Student: The target is a GIY-YIG domain-containing protein, with this sequence: MNYLVYILTNEYRTTIYIGITNNIQRRLDQHHFDSINAKKSFAGKYNCIYLVYYEVYDNPDTAIAREKELKKWRREKKNDLISSFNPCWKTLNNEVF

The starting minibinder is: MSKKEKIVKKIEKAEKELQVLLSEVKSQYYKNKTKAEIYGEAAKAIYEALDKLFRLRLEVLSA

Structure prediction before any mutation:
């Protein structure tokens, strides 16, 4: 069983969302479904449906620790991580399992 | 099999049943325009439940 630590962004790449899942396609479907069904607050997370970064782990403890570490980083550091992995911030949704 | 492993398997079974229900609710959401809001709220609740059960499984396995 694989665990993904992943980063989503909005259409304009101005907001990011960090999460963990063992089923990336279901999680992407959930974010998309939420973006079309939110009745109130369109806080950045409801508009973040574009996958731009991920890391794969076999060990749940390592994945949890990494998610927590990334969430504590300043935005500039998160941006640098994404850019080193995905320089153009291309949408990766169709490339994952 | 340990108690931890039995709990994880029960959570996994519940997740599978919720995934079937999610499929059915989403189908109704797209087909039944007059009740789409109710089915949409139900789908959101099921998605959230699946995410929470996943995180609980991680915590049980990690402990």
């Amino acid at each position: 069983m694989n665990y993904l630590v992943y980063i989503l962004t909005n259409e304009y790449r101005t907001t990011i969302y960090i999460g963990i899942t063992n089923n990336i396609q279901r999680r992407l479907d959930q974010h998309h479904f939420d973006s079309i069904n939110a009745k109130k607050s369109f806080a950045g997370k409801y508009n973040c449906i574009y996958l731009v970064y991920y890391e794969v782990y076999d060990n749940p403890d390592t994945a949890i620790a990494r998610e927590k570490e990334l969430k504590k980083w300043r935005r500039e550091k998160k941006n640098d991580l994404i850019s080193s992995f995905n320089p153009c911030w291309k949408t990766l949704n169709n490339e994952v399992f | 099999m340990s108690k931890k492993e039995k709990i994880v398997k029960k959570i996994e079974k519940a997740e599978k049943e919720l995934q079937v229900l999610l499929s059915e609710v989403k189908s109704q959401y797209y087909k039944n325009k007059t009740k789409a809001e109710i089915y949409g709220e139900a789908a959101k609740a099921i998605y959230e439940a699946l995410d929470k059960l996943f995180r609980l499984r991680l915590e049980v396995l990690s402990a």

Every structure and outcome here reflects a computed view of the interface, with no laboratory measurement behind it.

What does Leu58Met + Glu59Lys do to the binder in the first trial?

Tutor: It is predicted to be neutral, so the starting design remains the parent, the design on which new substitutions are made. Both positions lie in the binder's second helix, where one hydrophobic side chain becomes more flexible and one charge is reversed. Neither version can be placed reliably on the target, so there are no contacts to compare.

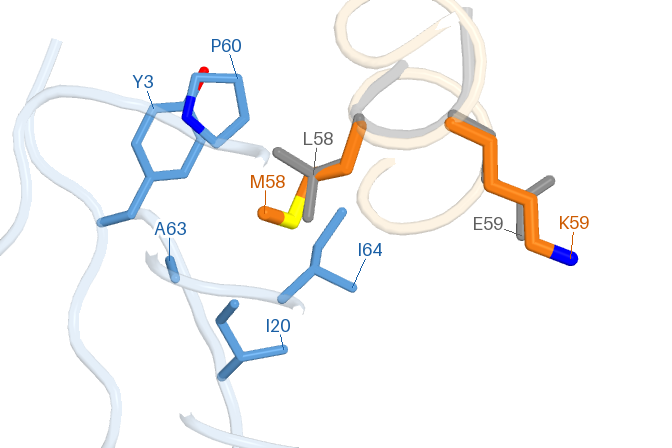
Binder substitutions Leu58Met + Glu59Lys near target Tyr3, Ile20, Pro60 and Ile64, with old side chains gray, new ones orange and target residues blue. The close-ups each come from a single predicted structure, whose polar contacts are dashed; the text counts only contacts that most of the models share.

Student: What about Tyr47Phe + Phe54Tyr?

Tutor: Predicted binding is reduced, and the parent stays. Both second-helix positions remain aromatic, with a hydroxyl removed from 47 and added at 54. The binder's placement is still uncertain, which leaves the decline unexplained.

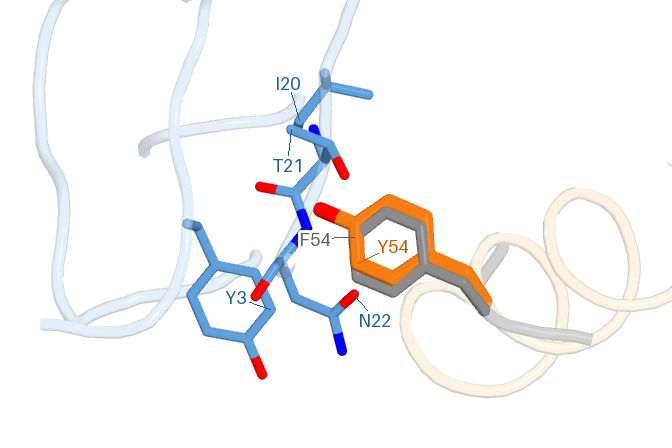
Binder Phe54Tyr beside target Tyr3, Ile20, Thr21 and Asn22.

Student: How does Glu41Val + Tyr47Leu + Asp51Thr + Phe54Trp fare?

Tutor: It is predicted to impair binding and is dropped. The second helix loses two negative charges and the ring at 47, while the ring at 54 grows. With no dependable pose before or after, contacts cannot say which substitution matters.

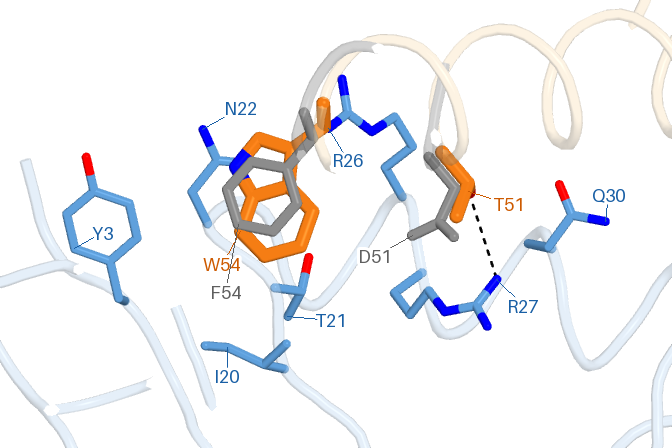
Binder Asp51Thr + Phe54Trp with target Ile20, Thr21, Asn22, Arg27 and Gln30.

Student: And Asp51Asn + Phe54Met?

Tutor: This pair is predicted to improve binding, and it becomes the parent. The binder now adopts a credible pose, in which its Asn51 hydrogen-bonds to target Gln30 and its Met54 rests against target Ile20, Thr21 and Asn22. A flexible methionine may fit that surface more easily than a rigid ring, and a neutral amide is generally easier to bury than a carboxylate. The two arrive together, so neither gets sole credit.

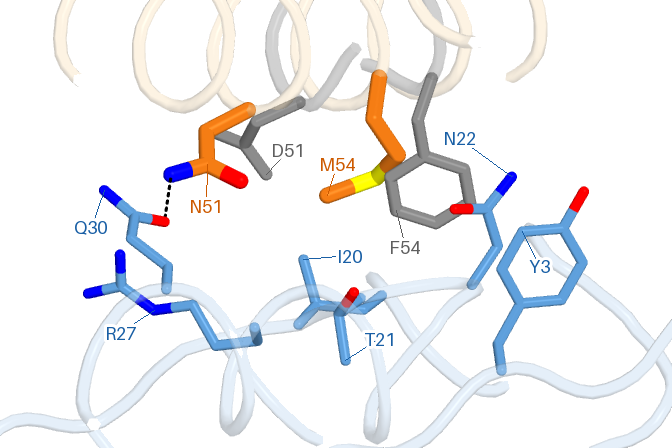
Binder Asp51Asn + Phe54Met among target Ile20, Thr21, Asn22 and Gln30.

Student: What happens with Gly40Ile + Tyr47Leu?

Tutor: The modelled interface deteriorates, so the parent is kept. In the parent, Tyr47 lies against target Arg26, Gln30 and Phe33, while Gly40 just grazes that phenylalanine. The variant has no reliable placement. Leucine may cover this target helix less well than a broad ring, or isoleucine may crowd a spot that had no side chain.

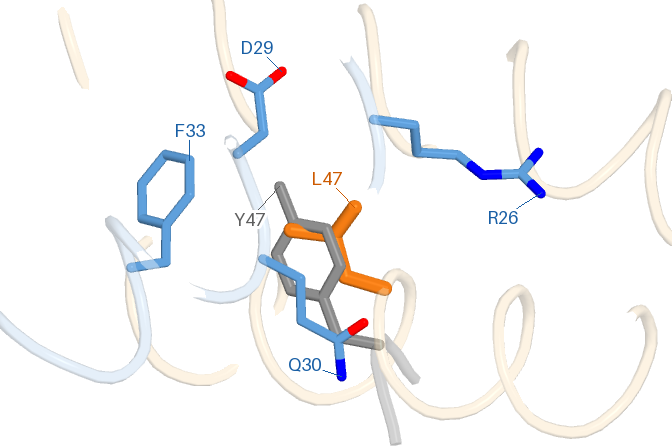
Binder Tyr47Leu facing target Arg26, Asp29, Gln30 and Phe33.

Student: What comes of Tyr47Gln + Leu50Ile?

Tutor: It is predicted to diminish binding sharply and is discarded. The parent's Tyr47 and Leu50 both lean on target Arg26, and the tyrosine also covers target Gln30 and Phe33. With the ring gone and the branch at 50 moved closer to the backbone, the pose becomes uncertain, plausibly because that shared packing is disrupted.

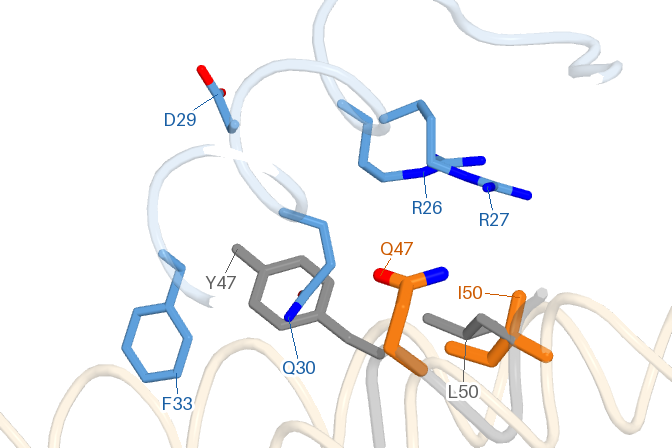
Binder Tyr47Gln + Leu50Ile alongside target Arg26, Gln30 and Phe33.

Student: How about Tyr29His + Gly40Ile + Tyr47Leu + Arg55Gln?

Tutor: Predicted binding is greatly reduced, and the parent stands. Beyond repeating Gly40Ile + Tyr47Leu, this alters Tyr29, which reaches target Phe33 from the binder's first helix, and Arg55, which forms a salt bridge with target Glu67. Glutamine would ease repulsion from nearby target Lys71, but it cannot keep the ion pair. No clear pose remains, and the blame cannot be divided.

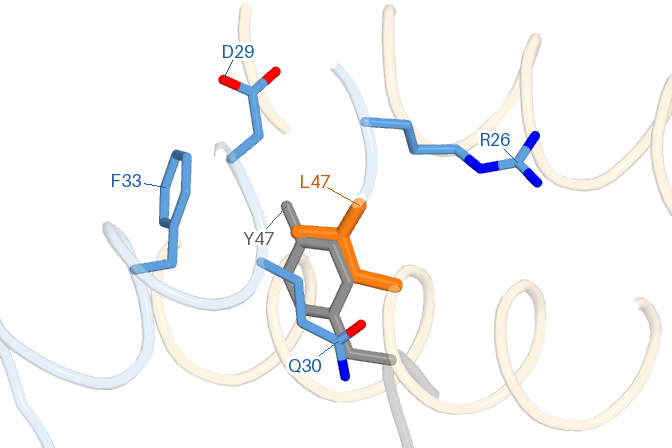
Binder Tyr47Leu with target Arg26, Asp29, Gln30 and Phe33.

Student: What is the result of Tyr29Val + Leu58Tyr?

Tutor: It is predicted to be deleterious and is not kept. The parent's Leu58 sits in a largely hydrophobic patch formed by target Tyr3, Ile20, Pro60 and Ile64. Tyrosine may be too bulky there, and valine at binder position 29 may fall short of target Phe33. Both are inferences, since the variant cannot be positioned with confidence.

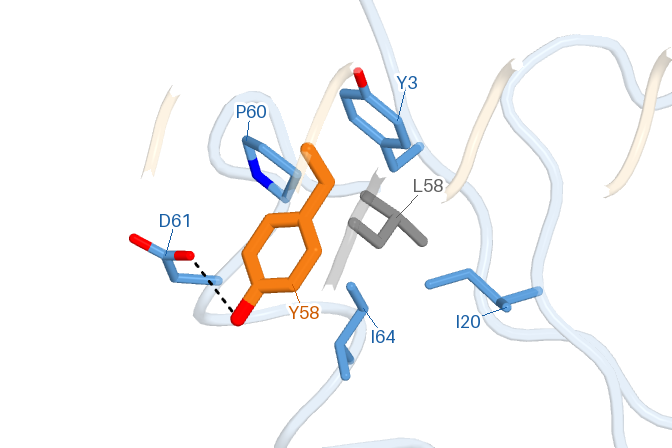
Binder Leu58Tyr near target Tyr3, Ile20, Pro60 and Ile64.

Student: And Ala43Tyr + Leu61Ile?

Tutor: The modelled interface deteriorates badly, leaving the parent in place. Binder Ala43 normally sits against target Phe33, and binder Leu61 against target Pro60, but the variant lacks a trustworthy pose. A tyrosine may simply not fit where a methyl group did, although the reshaped side chain at 61 could contribute.

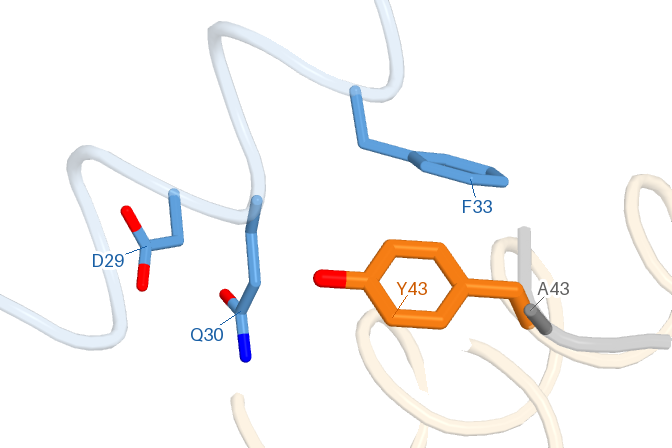
Binder Ala43Tyr beside target Asp29, Gln30 and Phe33.

Student: What does Tyr30Arg + Gly40Ser + Glu41Thr + Asn51Gly do?

Tutor: It is predicted to diminish binding, so it is set aside. Binder positions 30, 40 and 41 make little or no target contact in either version. Glycine at 51 gives up the hydrogen bond to target Gln30 and also tends to destabilize helices, making it a likely suspect. A new hydrogen bond from binder Ser62 to target Asp61 apparently does not compensate.

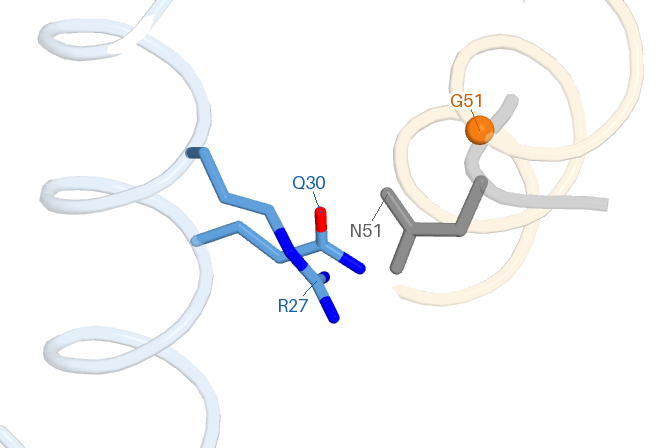
Binder Asn51Gly opposite target Arg27 and Gln30.

Student: How does Gln19Glu + Met54Leu compare?

Tutor: Predicted binding is essentially unchanged, and the parent is retained. In the binder's first helix, Gln19 only brushes target Arg26, whereas Glu19 packs against it and forms a salt bridge. Leu54 keeps target Thr21 and Asn22 but loses Ile20, while binder Glu59 picks up target Ile64. The gains and the loss may cancel.

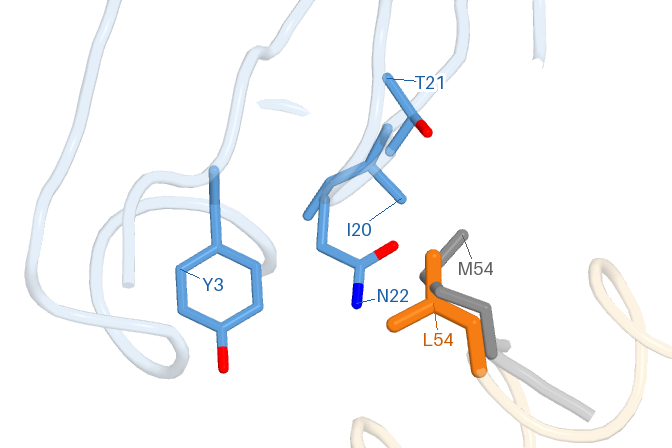
Binder Met54Leu next to target Tyr3, Ile20, Thr21 and Asn22.

Student: What about Glu41Asp + Glu48Asp + Arg57Leu + Leu58Met?

Tutor: Together they are predicted to boost binding, and all four enter the parent. Asp41 forms a salt bridge with target Lys40, where Glu41 had no lasting partner. Asp48 hydrogen-bonds to target Gln30, which Glu48 only skimmed. Leu57 stays peripheral, like the arginine before it, and Met58 occupies the same hydrophobic patch as the leucine.

Elsewhere, binder Glu15 gains a salt bridge to target Arg26, and binder Ser62 a hydrogen bond to target Asp61. The added polar contacts may explain the gain, but no substitution is isolated.

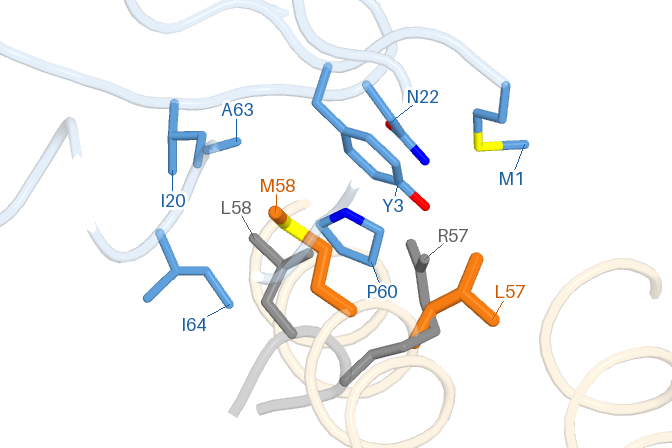
Binder Arg57Leu + Leu58Met with target Tyr3, Ile20, Asn22, Pro60 and Ile64.

Student: What follows from Glu15Lys + Arg55Pro?

Tutor: The pair is predicted to be strongly deleterious and is dropped. It removes the binder's side of the salt bridges to target Arg26 and Glu67, and no convincing pose survives. Lysine would bring a positive charge toward the arginine, while proline would probably distort the second helix.

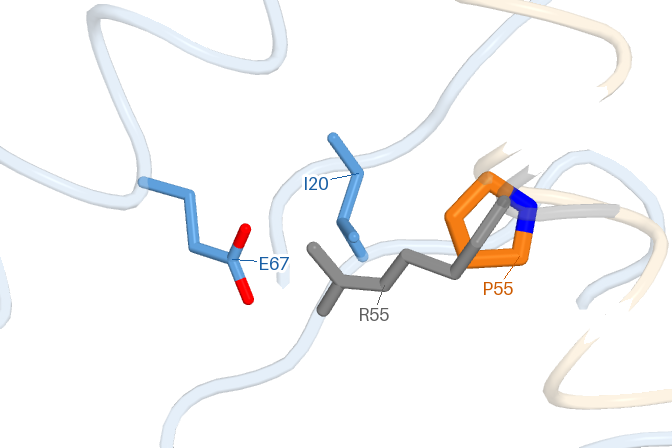
Binder Arg55Pro, laid onto the parent's pose, near target Ile20 and Glu67.

Student: And Glu15Met + Tyr30Gln + Asp41Ser + Met58Gln?

Tutor: That set is predicted to impair binding severely, so the parent carries on. The binder loses the charges that paired with target Arg26 and Lys40, and position 58 offers a polar amide to the hydrophobic patch. Binder Tyr30 had only glancing contacts. With the variant's placement unresolved, either the lost charges or the added polarity could be responsible.

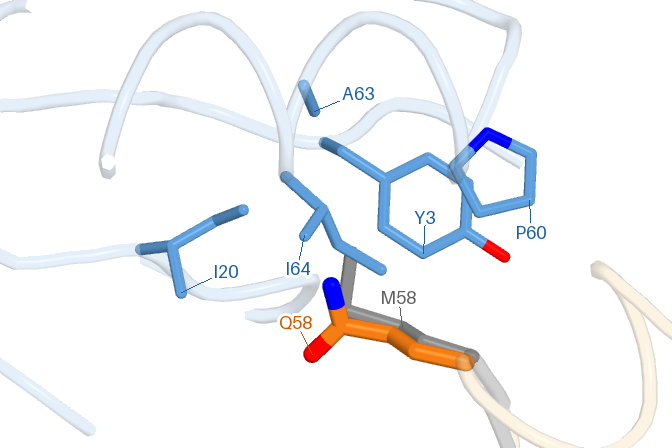
Binder Met58Gln, superimposed on the parent's pose, with target Tyr3, Ile20, Pro60 and Ile64.

Student: How does Gln19Glu + Tyr47Leu + Arg55Tyr + Leu61Glu turn out?

Tutor: Predicted binding is much reduced, and none of these is kept. Glu19 turns a hydrogen bond with target Arg26 into a salt bridge, and Glu61 gains a hydrogen bond to target Tyr3. However, Leu47 touches target Gln30 and Phe33 without reaching Arg26, and Tyr55 keeps target Ile20 but loses the bridge to Glu67. Binder Asn51 also lets go of target Arg27 and Gln30. New contacts at the edges seem unable to offset losses at the center.

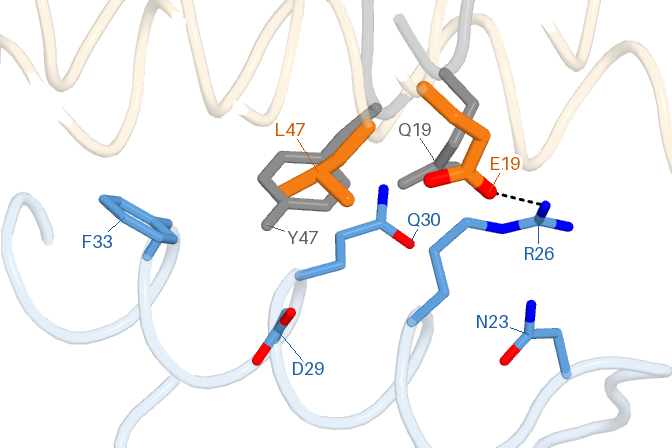
Binder Gln19Glu + Tyr47Leu around target Arg26, Gln30 and Phe33.

Student: What happens with Ala43Val + Asn51Gln?

Tutor: This is predicted to be highly beneficial, and it becomes the parent. Gln51 still lies against target Arg27, but its hydrogen bond goes to the backbone of target Ile20, whereas Asn51 bonded to Gln30. The extra methylene plausibly lets the amide reach a strand backbone, a more fixed partner than a side chain.

Val43 keeps alanine's contact with target Phe33 while offering more hydrophobic surface, and binder Lys44 now meets target Ala38. Either substitution, or both, could drive the gain.

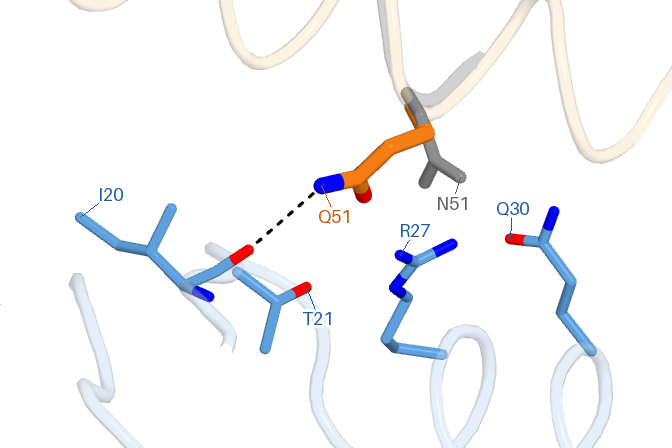
Binder Asn51Gln amid target Ile20, Thr21, Arg27 and Gln30.

Student: What is the effect of Asp48Glu + Gln51Arg?

Tutor: The modelled interface deteriorates, so the parent holds. Glu48 escapes the like charge of target Asp34 but loses the hydrogen bond to target Gln30. Arg51 forfeits the backbone bond and puts a positive charge against target Arg27. Those costs probably outweigh the contacts binder Lys44 makes as it shifts from target Ala38 to Phe33 and the backbone of Asn37.

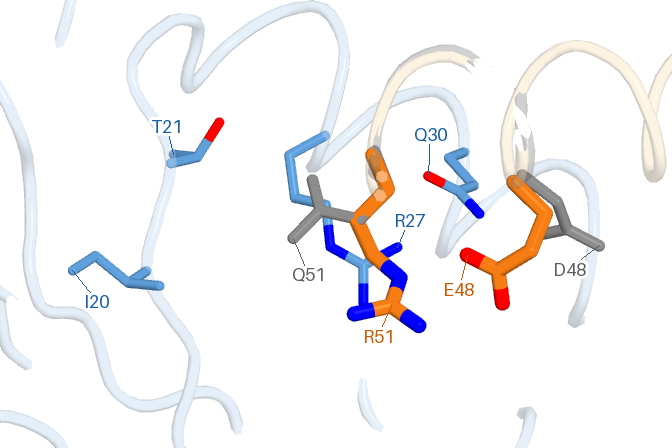
Binder Asp48Glu + Gln51Arg with target Ile20, Thr21, Arg27 and Gln30.

Student: And Met54His + Arg55Phe?

Tutor: These are predicted to diminish binding greatly and are not adopted. The parent's Met54 fits against target Ile20, Thr21 and Asn22, and its Arg55 pairs with target Glu67. The variant has no well-defined pose, perhaps because a polar ring suits that surface poorly and phenylalanine cannot form a salt bridge.

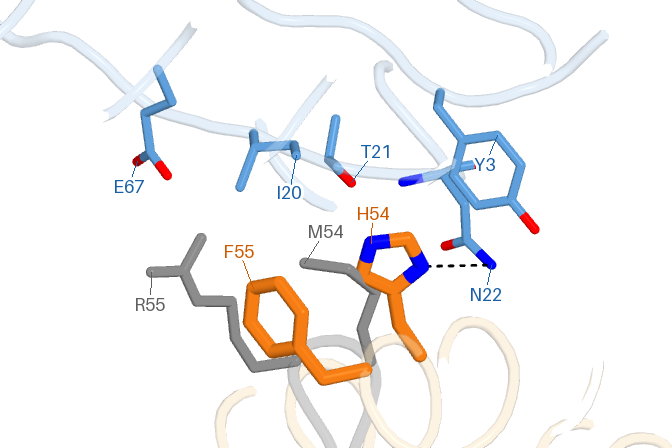
Binder Met54His + Arg55Phe near target Ile20, Thr21, Asn22 and Glu67.

Student: Which design comes out best overall?

Tutor: The one carrying Glu41Asp + Ala43Val + Glu48Asp + Asp51Gln + Phe54Met + Arg57Leu + Leu58Met. Its predicted binding is greatly improved over the start, and its interface is modelled with confidence. Its sequence is: MSKKEKIVKKIEKAEKELQVLLSEVKSQYYKNKTKAEIYGDAVKAIYDALQKLMRLLMEVLSA

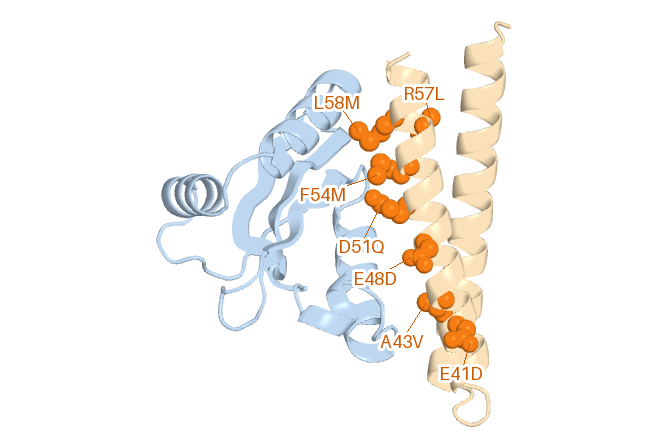
The whole final complex, with the target pale blue, the binder pale orange and side chains that differ from the start as orange spheres.

Student: So what does this target want from a binder?

Tutor: The predictions favor an interface carried mainly by the binder's second helix. They favor tyrosine at 47, spanning target Arg26, Asp29, Gln30 and Phe33, supported by leucine at 50 and a compact hydrophobic residue such as valine at 43. At 51 they favor a neutral amide, with glutamine reaching the backbone of target Ile20. Methionine or leucine suits 54, beside target Thr21 and Asn22, and also 58, in the patch of target Tyr3, Ile20, Pro60 and Ile64.

Around this core, the favored design pairs binder Arg55 with target Glu67 and binder Asp48 with target Gln30. From the first helix, Glu15 and Gln19 engage target Arg26, while Tyr29 meets target Phe33 and Asn37.

Since the substitutions come in groups, the individual cautions are inferences. The predictions disfavor replacing binder Tyr47, placing rings at 43, 54 or 58, putting glutamine at 58, using glycine or a charged residue at 51, and giving up the salt bridges at 15 and 55.